# An antibody Fv against a viral helix-turn-helix protein

The starting design is an antibody Fv set against a TFIIEalpha/SarR/Rpc3 HTH domain-containing protein from a viral metagenome, possibly just one domain of it. All structures and binding outcomes here come from computation, not measurement.

Target: MPILAKHFFGINIADNHTIEQIVLDTLINNSCFNKNELAEQFNIKHPKLEQTLTHLASFGLIKCSKERCCIDENYLSSLSEKLKKMAG

Starting design: VH: EVQLVESGGGLVQPGGSLRLSCAASGFTSSNYFMHWVRQAPGKGLEWVGWIYPGYGATDYADSVKGRFTISADTSKNTAYLQMNSLRAEDTAVYYCARDTPTGLYWGQGTLVTVSS VL: DIQMTQSPSSLSASVGDRVTITCRASQDIESELAWYQQKPGKAPKLLIYSASSLQSGVPSRFSGSGSGTDFTLTISSLQPEDFATYYCQQDYSQILTFGQGTKVEIK

A model of the two together, with the target as the first chain:
Amino acid sequence: MPILAKHFFGINIADNHTIEQIVLDTLINNSCFNKNELAEQFNIKHPKLEQTLTHLASFGLIKCSKERCCIDENYLSSLSEKLKKMAG
Amino acid sequence: EVQLVESGGGLVQPGGSLRLSCAASGFTSSNYFMHWVRQAPGKGLEWVGWIYPGYGATDYADSVKGRFTISADTSKNTAYLQMNSLRAEDTAVYYCARDTPTGLYWGQGTLVTVSS
Amino acid sequence: DIQMTQSPSSLSASVGDRVTITCRASQDIESELAWYQQKPGKAPKLLIYSASSLQSGVPSRFSGSGSGTDFTLTISSLQPEDFATYYCQQDYSQILTFGQGTKVEIK
């Protein structure tokens, strides 16, 4: 289940942060993803998706261009180390 | 064919509880915001809350917060509205709706009557 | 929350009339507005999404316009089956808010 963002960077993924969780899970698993495909695959309204992407980028978790977003390489490295410790 | 079928409506006394179901077919509800919307007799449409079943995330209107709980069973493709501490003003037809980028797709509704 | 103010609350018109219903949002919602038709005892039916896009199967006499805060639904030539209540709904946020409805009656 998609609890990795909450677990690893302390963001409280309460009910009003569901779109943040969807975006982070997708980018962690795929590195990069097209913005329109995020909206279509997860049925997210475009204005809300843009607000979410801006918010996540402001924390340095992702980097976005006009058409796509990618997980931040430093964040991904930190997350990979934490996952190794949990998996043993 | 996409279908939403609400059930569980009925007559209940003030202070009572009732659980509504929204059975979805023709699509997998896990990746959609699923809403409950109600309509009091002769009145307009009022949003009650939503669930995103794949994440179990919910949000509620202030008028029902603390009294109503939305949940889902993804294995049954069904969403639920648990209504507690019911009041006369909760009397309404309750609809479930699938939220898509091109608008809402509605079920048929189920009537809840809260009366002594 | 985004409040939607719809007017008029009701109107009477004759078959063939041009009917105009307006909806105002309390903040800029871009073009993220939907219009629904509801007949007595039935669930709402989507007519227009994204302010001006006609849903499949909806007669072309229905049209929508506007952006920002002010939106309009127009029925170019009212038909007997258009007796209904019409609702606008903001599609900008994940919570839903509706206008209070406009009841269209035939004279």
């Amino acid at each position: 289940m998609p609890i990795l963002a909450k677990h690893f960077f302390g963001i409280n993924i309460a009910d009003n942060h569901t779109i943040e969780q969807i975006v982070l899970d997708t980018l962690i698993n795929n590195s990069c993803f097209n913005k329109n495909e995020l909206a279509e695959q997860f049925n997210i309204k475009h204005p809300k998706l843009e607000q979410t992407l801006t918010h996540l980028a402001s924390f340095g978790l992702i980097k976005c261009s006009k058409e796509r977003c990618c997980i931040d390489e430093n964040y991904l490295s930190s997350l990979s180390e934490k996952l190794k410790k949990m998996a043993g | 064919e996409v279908q939403l079928v609400e059930s569980g409506g009925g007559l209940v006394q003030p202070g009572g509880s009732l659980r509504l179901s929204c059975a979805a077919s023709g699509f997998t509800s896990s990746n959609y915001f699923m809403h409950w919307v109600r309509q009091a007799p002769g009145k307009g449409l009022e949003w009650v809350g939503w669930i995103y079943p794949g994440y179990g995330a919910t949000d509620y209107a202030d008028s029902v917060k603390g009294r109503f709980t939305i949940s889902a069973d993804t294995s049954k493709n069904t969403a639920y509205l648990q209504m507690n501490s019911l009041r006369a003003e909760d009397t309404a037809v309750y609809y479930c709706a699938r939220d898509t980028p091109t608008g809402l797709y509605w079920g048929q509704g189920t009537l809840v009557t809260v009366s002594s | 929350d985004i409040q939607m103010t719809q007017s008029p609350s009701s109107l009477s018109a004759s078959v063939g009339d041009r009917v105009t219903i307006t909806c105002r949002a309390s903040q800029d919602i871009e073009s993220e507005l939907a219009w629904y038709q509801q007949k007595p005892g039935k669930a709402p039916k989507l007519l227009i999404y994204s302010a001006s896009s006609l849903q499949s199967g909806v007669p072309s006499r229905f049209s929508g316009s506007g952006s920002g805060t002010d939106f309009t639904l127009t029925i170019s030539s009212l038909q007997p089956e258009d007796f209904a209540t019409y609702y606008c709904q903001q599609d900008y946020s994940q919570i839903l808010t509706f206008g209070q409805g406009t009841k269209v009656e035939i004279k």

Residues are numbered sequentially along each chain. Heavy-chain Phe33, Tyr52, Tyr55 and Ala57 cover the target helix bearing Thr18, Ile19 and Ile22. Heavy-chain Asn31, Tyr32 and Pro101 gather around Asn43 in a target loop. Heavy-chain Asp99 and light-chain Asp91 both form salt bridges with target Lys45, while light-chain Glu32 rests on target Pro47.

## CDR-H1 and CDR-H2

Q: Do heavy-chain Y32F and W50M bring about stronger binding than the starting design's?

A: No, predicted binding weakens. Tyr32 lies against target Asn43, and Trp50 grazes target Asp15 and Thr18. The swaps remove a hydroxyl and a broad ring, but the mutant has no reliable pose to show which loss matters.

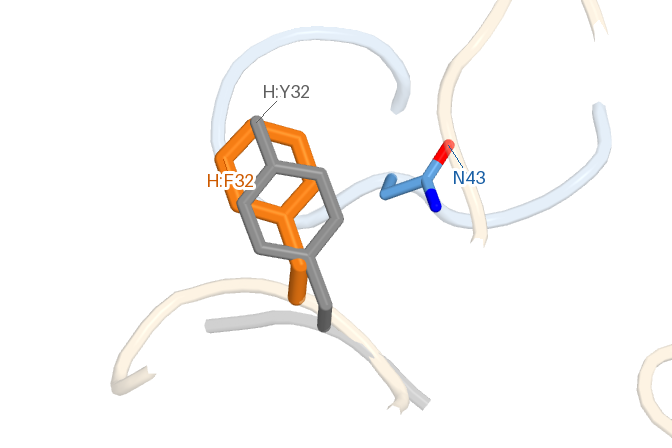
Heavy-chain Y32F beside target Asn43, with the old side chain gray, the new one orange and the target blue. Here and below, any dashes link polar atoms that lie close in one sampled model; the discussion ignores those that don't recur across predictions.

## CDR-H3 and CDR-L3

Q: Would heavy-chain D99Q with light-chain Y92V make the binder better?

A: Probably, yes. Gln99 gives up the salt bridge to target Lys45, but lies along that lysine and hydrogen-bonds to the backbone of target Asn43. Tyr92 only brushes the target, whereas Val92 makes a backbone hydrogen bond to target Lys48. Heavy-chain Asn31 and Pro101 also gain packing on target Phe42 and Glu40, respectively. With light-chain Asp91 already pairing with the lysine, a second acid may be dispensable. Both swaps are kept, and neither can claim the gain alone.

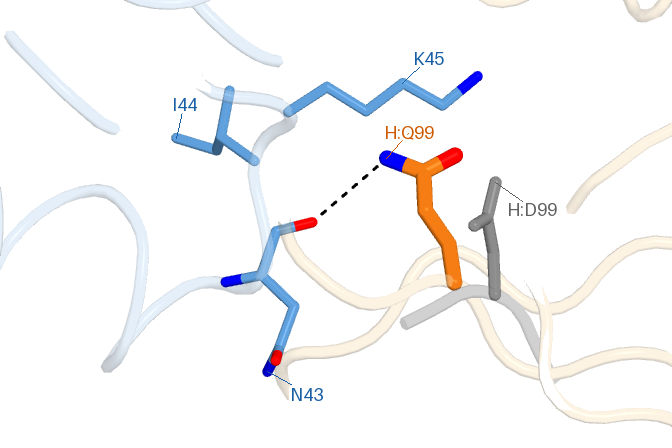
Heavy-chain D99Q with target Asn43, Ile44 and Lys45.

Q: Verdict on heavy-chain G103S?

A: Highly beneficial, as predicted against the best design so far. Neither glycine nor serine holds a steady contact with the target, so contacts do not explain it. Serine allows fewer backbone shapes and might steady CDR-H3. The swap is carried forward.

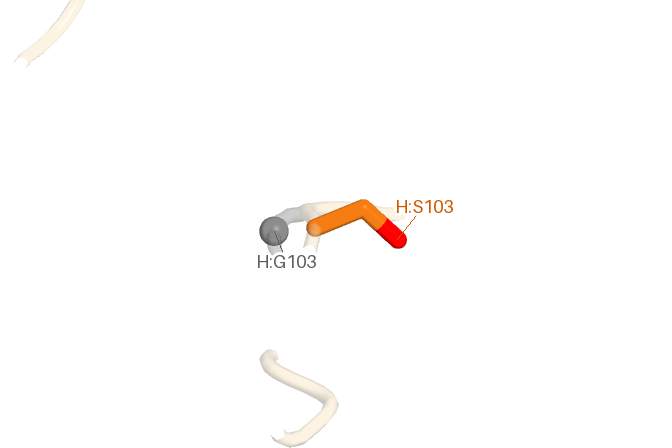
Heavy-chain G103S, with no target residue close enough to draw.

Q: Does heavy-chain T102D bring about stronger binding?

A: No; predicted binding roughly matches the best design so far. Thr102 only skims target His46, and Asp102 puts a negative charge near target Glu40. Any repulsion seems to cost little at this loosely engaged position. Threonine stays.

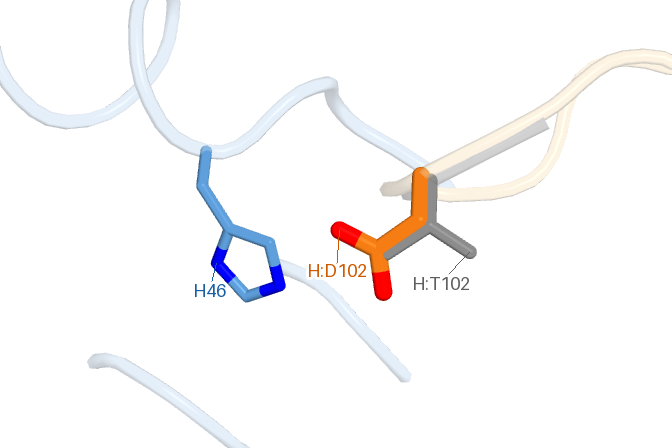
Heavy-chain T102D near target His46.

Q: Would heavy-chain P101L with light-chain S93H make the binder better?

A: Probably not; it looks worse. Leu101 keeps the proline's contacts with target Ala39, Glu40 and Asn43, but trades His46 for Ile44. His93 hydrogen-bonds to target Lys48, replacing the backbone bond from Ser93 to target Lys45. Light-chain Glu32 gains a salt bridge to that Lys45, yet heavy-chain Gln99 loses both its hydrogen bond and its packing. The new contacts apparently fail to repay that disruption, and both swaps are dropped.

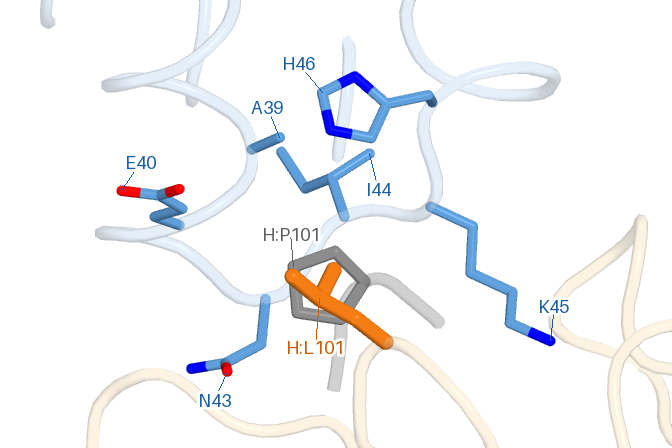
Heavy-chain P101L among target Ala39, Glu40 and Asn43 through His46.

## Contacts around target Phe42, Asn43 and Pro47

Q: Verdict on heavy-chain Y52R with T100A?

A: Predicted to be severely detrimental, with no dependable pose. Tyr52 sits on target Ile22 and hydrogen-bonds to the backbone of target Phe42, while Thr100 has only glancing contacts. A flexible, charged arginine plausibly suits that nonpolar spot poorly, though T100A may contribute. Neither is kept.

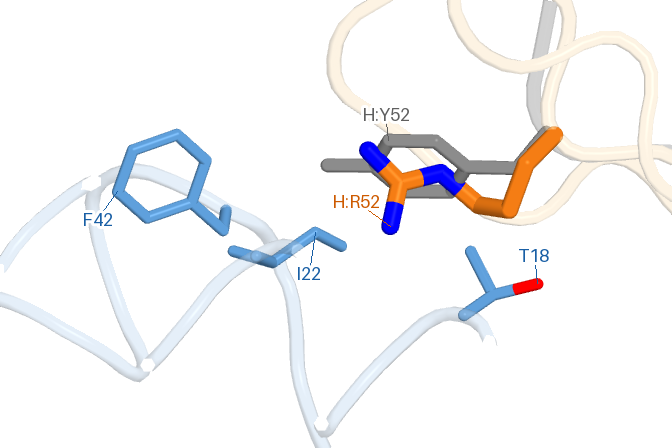
Heavy-chain Y52R, laid onto the earlier design's pose, with target Thr18, Ile22 and Phe42.

Q: Do heavy-chain Y32G and light-chain E32T bring about stronger binding?

A: No, modelled binding weakens. Both swaps shorten a side chain, and packing on target Asn43 and Pro47, respectively, fades to a light touch. A new hydrogen bond from heavy-chain Asn31 to the backbone of target Gln41 does not appear to make up for the lost surface. The pair is discarded.

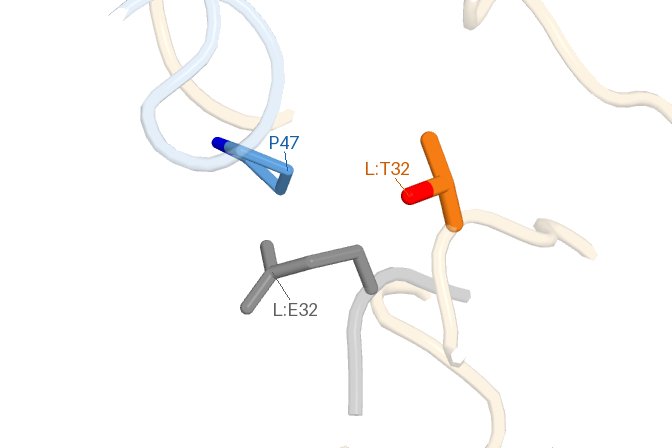
Light-chain E32T beside target Pro47.

Q: Would light-chain E32Y with S93Q make the binder better?

A: Probably, yes. Tyr32 rests on target Pro47 as the glutamate does, and aromatic rings often stack well against proline. Gln93 preserves the backbone hydrogen bond to target Lys45. Across the interface, heavy-chain Thr58 gains a backbone hydrogen bond to target Asn16. The ring is a plausible contributor but is not tested alone. This mutant becomes the best design so far.

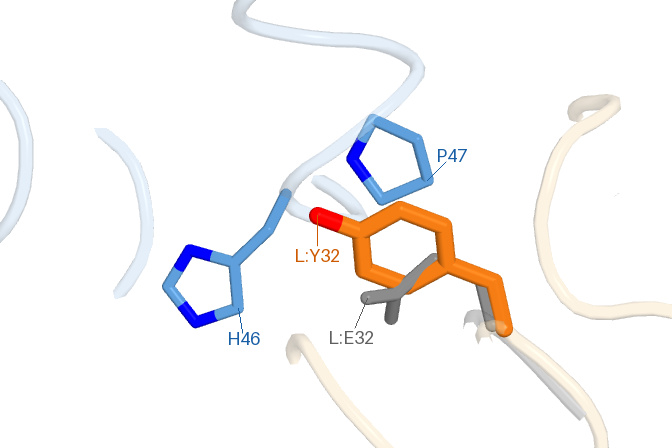
Light-chain E32Y with target His46 and Pro47.

Q: Verdict on heavy-chain W50S with light-chain D91Y?

A: Strongly detrimental in the prediction, which finds no trustworthy pose. Trp50 now leans on target Asn16, and serine is much smaller. Asp91 lies against target Lys45 and supplies its remaining salt bridge, which tyrosine cannot form. Either loss could be responsible, and both swaps are rejected.

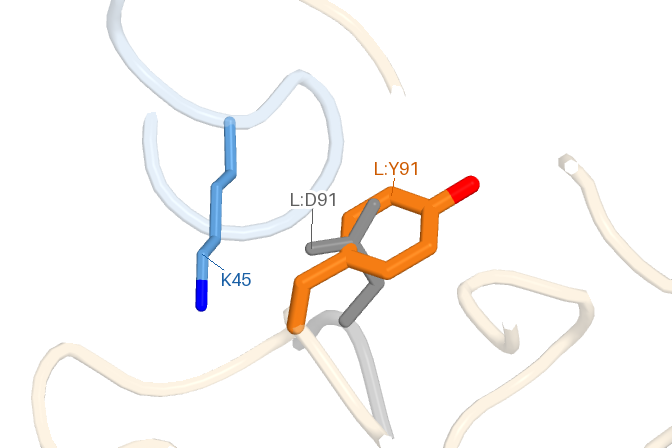
Light-chain D91Y, laid onto the earlier design's pose, beside target Lys45.

## CDR-H2 and its partners

Q: Do heavy-chain Y52L and D59S bring about stronger binding?

A: No, predicted binding weakens sharply. Leu52 scarcely reaches target Thr18 and Ile22, which the tyrosine covers, and it cannot hydrogen-bond through its side chain to target Phe42. Ser59 gains packing and a hydrogen bond with target Asp15, where Asp59 merely grazes target Asn16, but heavy-chain Thr58 loses its bond to that Asn16. Together with the arginine mutant, this suggests that position 52 needs both ring and hydroxyl. Neither swap stays.

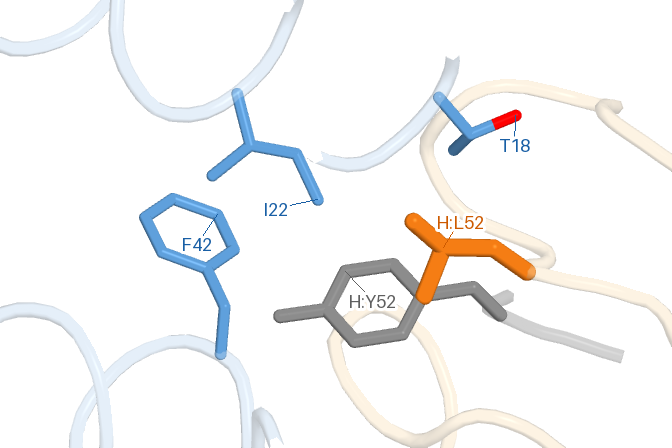
Heavy-chain Y52L with target Thr18, Ile22 and Phe42.

Q: Would heavy-chain Y55V with T100D make the binder better?

A: Probably not; it looks much worse and has no convincing pose. Tyr55 spans target Gln21 and Ile22 and hydrogen-bonds to target Asp25. Valine lacks both the reach and the hydroxyl. Thr100 only brushes target Asn43, but adding a charge there could also hurt. Both are set aside.

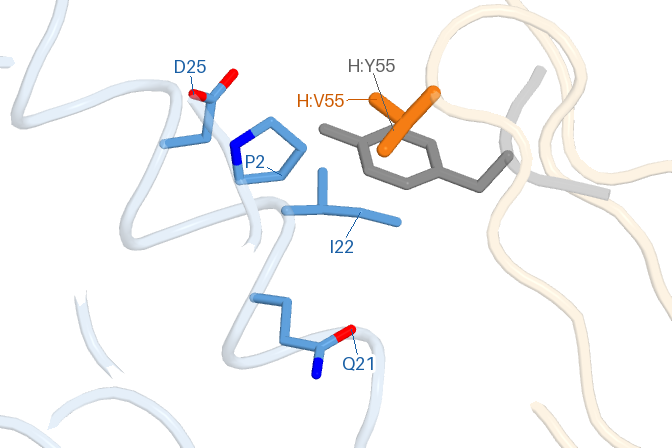
Heavy-chain Y55V with target Pro2, Gln21, Ile22 and Asp25.

Q: Verdict on heavy-chain Y55P with light-chain Y32F?

A: Predicted to be very detrimental. Pro55 keeps none of the tyrosine's contacts, while Phe32 still sits on target Pro47. Heavy-chain Asn31 exchanges packing on target Phe42 for a hydrogen bond to the target's Gln41 backbone. Losing Tyr55 is the likelier cause, consistent with the valine mutant. Both tyrosines remain.

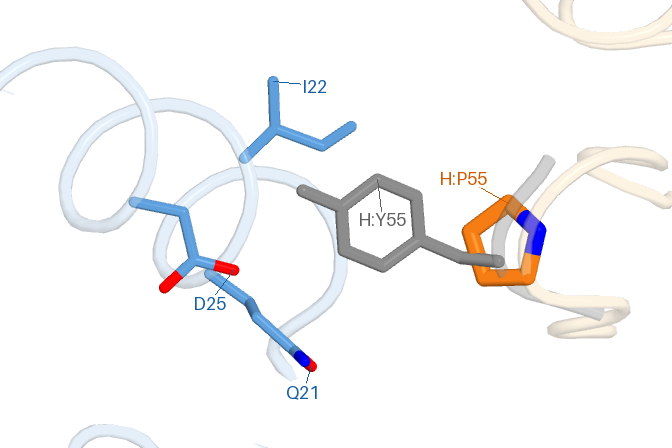
Heavy-chain Y55P with target Gln21, Ile22 and Asp25.

Q: Do heavy-chain T58L and P101G bring about stronger binding?

A: No, computed binding falls steeply, and the pose is uncertain. Thr58 bonds to target Asn16 through its backbone, which leucine could in principle also do. Glycine removes the ring that nestles among target Ala39, Glu40, Asn43 and His46, and may loosen CDR-H3. Since the leucine mutant at 101 also fares worse, proline's compact, rigid shape may matter. Neither swap is retained.

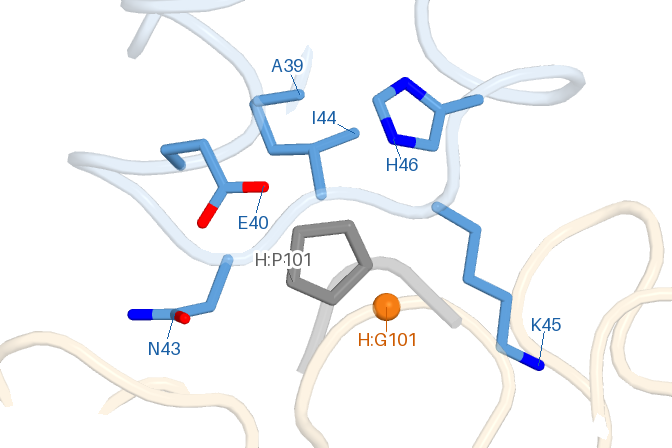
Heavy-chain P101G, laid onto the earlier design's pose, among target Ala39, Glu40 and Asn43 through His46.

## CDR-H1 and CDR-L3

Q: Would heavy-chain Y32W with light-chain I95L make the binder better?

A: Probably not; it looks far worse. Despite its size, Trp32 touches target Asn43 less than tyrosine does, and Leu95 loses a faint contact with target Lys45. Heavy-chain Phe33 gains packing on target Ile22, and heavy-chain Pro101 a backbone hydrogen bond with target His46. However, the backbone bonds to target Asn16 and Lys45 vanish, as does the packing of light-chain Val92 on target Pro47. The Fv seems to shift in its seat, and the pair is dropped.

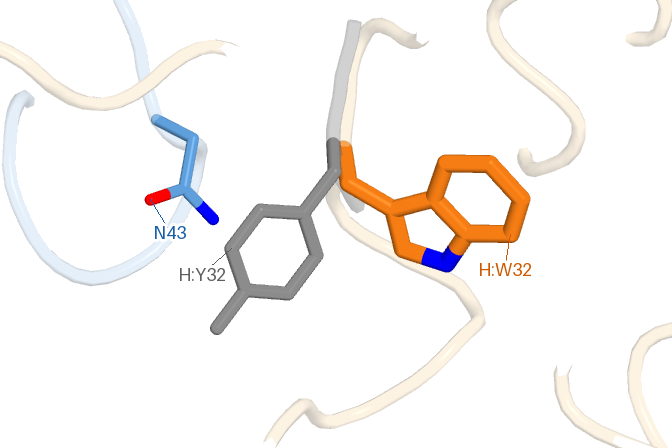
Heavy-chain Y32W beside target Asn43.

Q: Verdict on heavy-chain N31L with F33I?

A: Heavily detrimental by prediction, with no settled pose. Asn31 touches target Phe42 and makes a backbone hydrogen bond to target Asn43, while Phe33 covers target Thr18 and Ile19. Branched nonpolar side chains may fit these spots less well, though their effects cannot be separated. Neither is adopted.

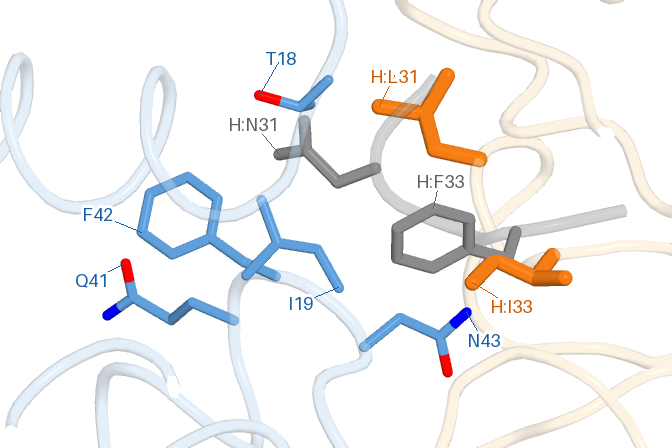
Heavy-chain F33I and N31L with target Thr18, Ile19, Gln41, Phe42 and Asn43.

## The whole interface

The best design overall carries heavy-chain D99Q and G103S with light-chain E32Y, Y92V and S93Q. It is predicted to bind far better than the start, with a confidently modelled interface.

Final design: VH: EVQLVESGGGLVQPGGSLRLSCAASGFTSSNYFMHWVRQAPGKGLEWVGWIYPGYGATDYADSVKGRFTISADTSKNTAYLQMNSLRAEDTAVYYCARQTPTSLYWGQGTLVTVSS VL: DIQMTQSPSSLSASVGDRVTITCRASQDIESYLAWYQQKPGKAPKLLIYSASSLQSGVPSRFSGSGSGTDFTLTISSLQPEDFATYYCQQDVQQILTFGQGTKVEIK

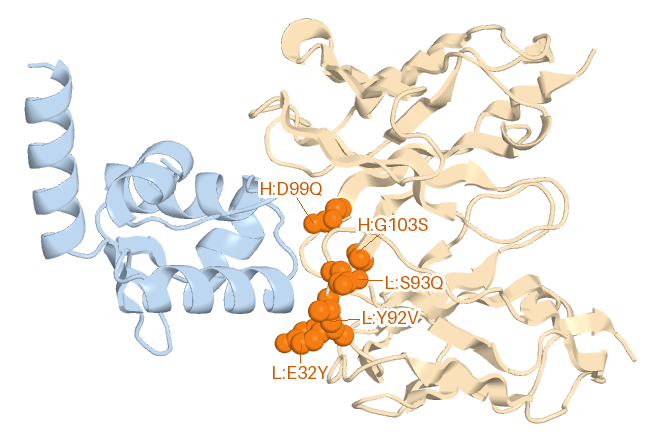
The final complex, with the target pale blue, the binder pale orange and the side chains that differ from the start as orange spheres.

The predictions favor aromatic cover for the target helix from Thr18 to Asp25: heavy-chain Phe33, Tyr52 and Tyr55, with the two hydroxyls reaching the target's Phe42 backbone and Asp25. Beside them, heavy-chain Trp50 and the Thr58 backbone meet target Asn16.

Around the target's Asn43 to Lys45 loop, they favor heavy-chain Asn31, Tyr32, a neutral Gln99 and a compact Pro101, with light-chain Asp91 as the lysine's charged partner and the light-chain Gln93 backbone adding a hydrogen bond. Target Pro47 suits light-chain Tyr32 and Val92. Serine at heavy-chain 103, the only gain traced to a single swap, is favored without any steady contact.

Since most swaps come in pairs, the cautions are inferences: avoid replacing the heavy-chain aromatics or Pro101, removing the acid facing target Lys45, or trading established backbone hydrogen bonds for new contacts at the rim.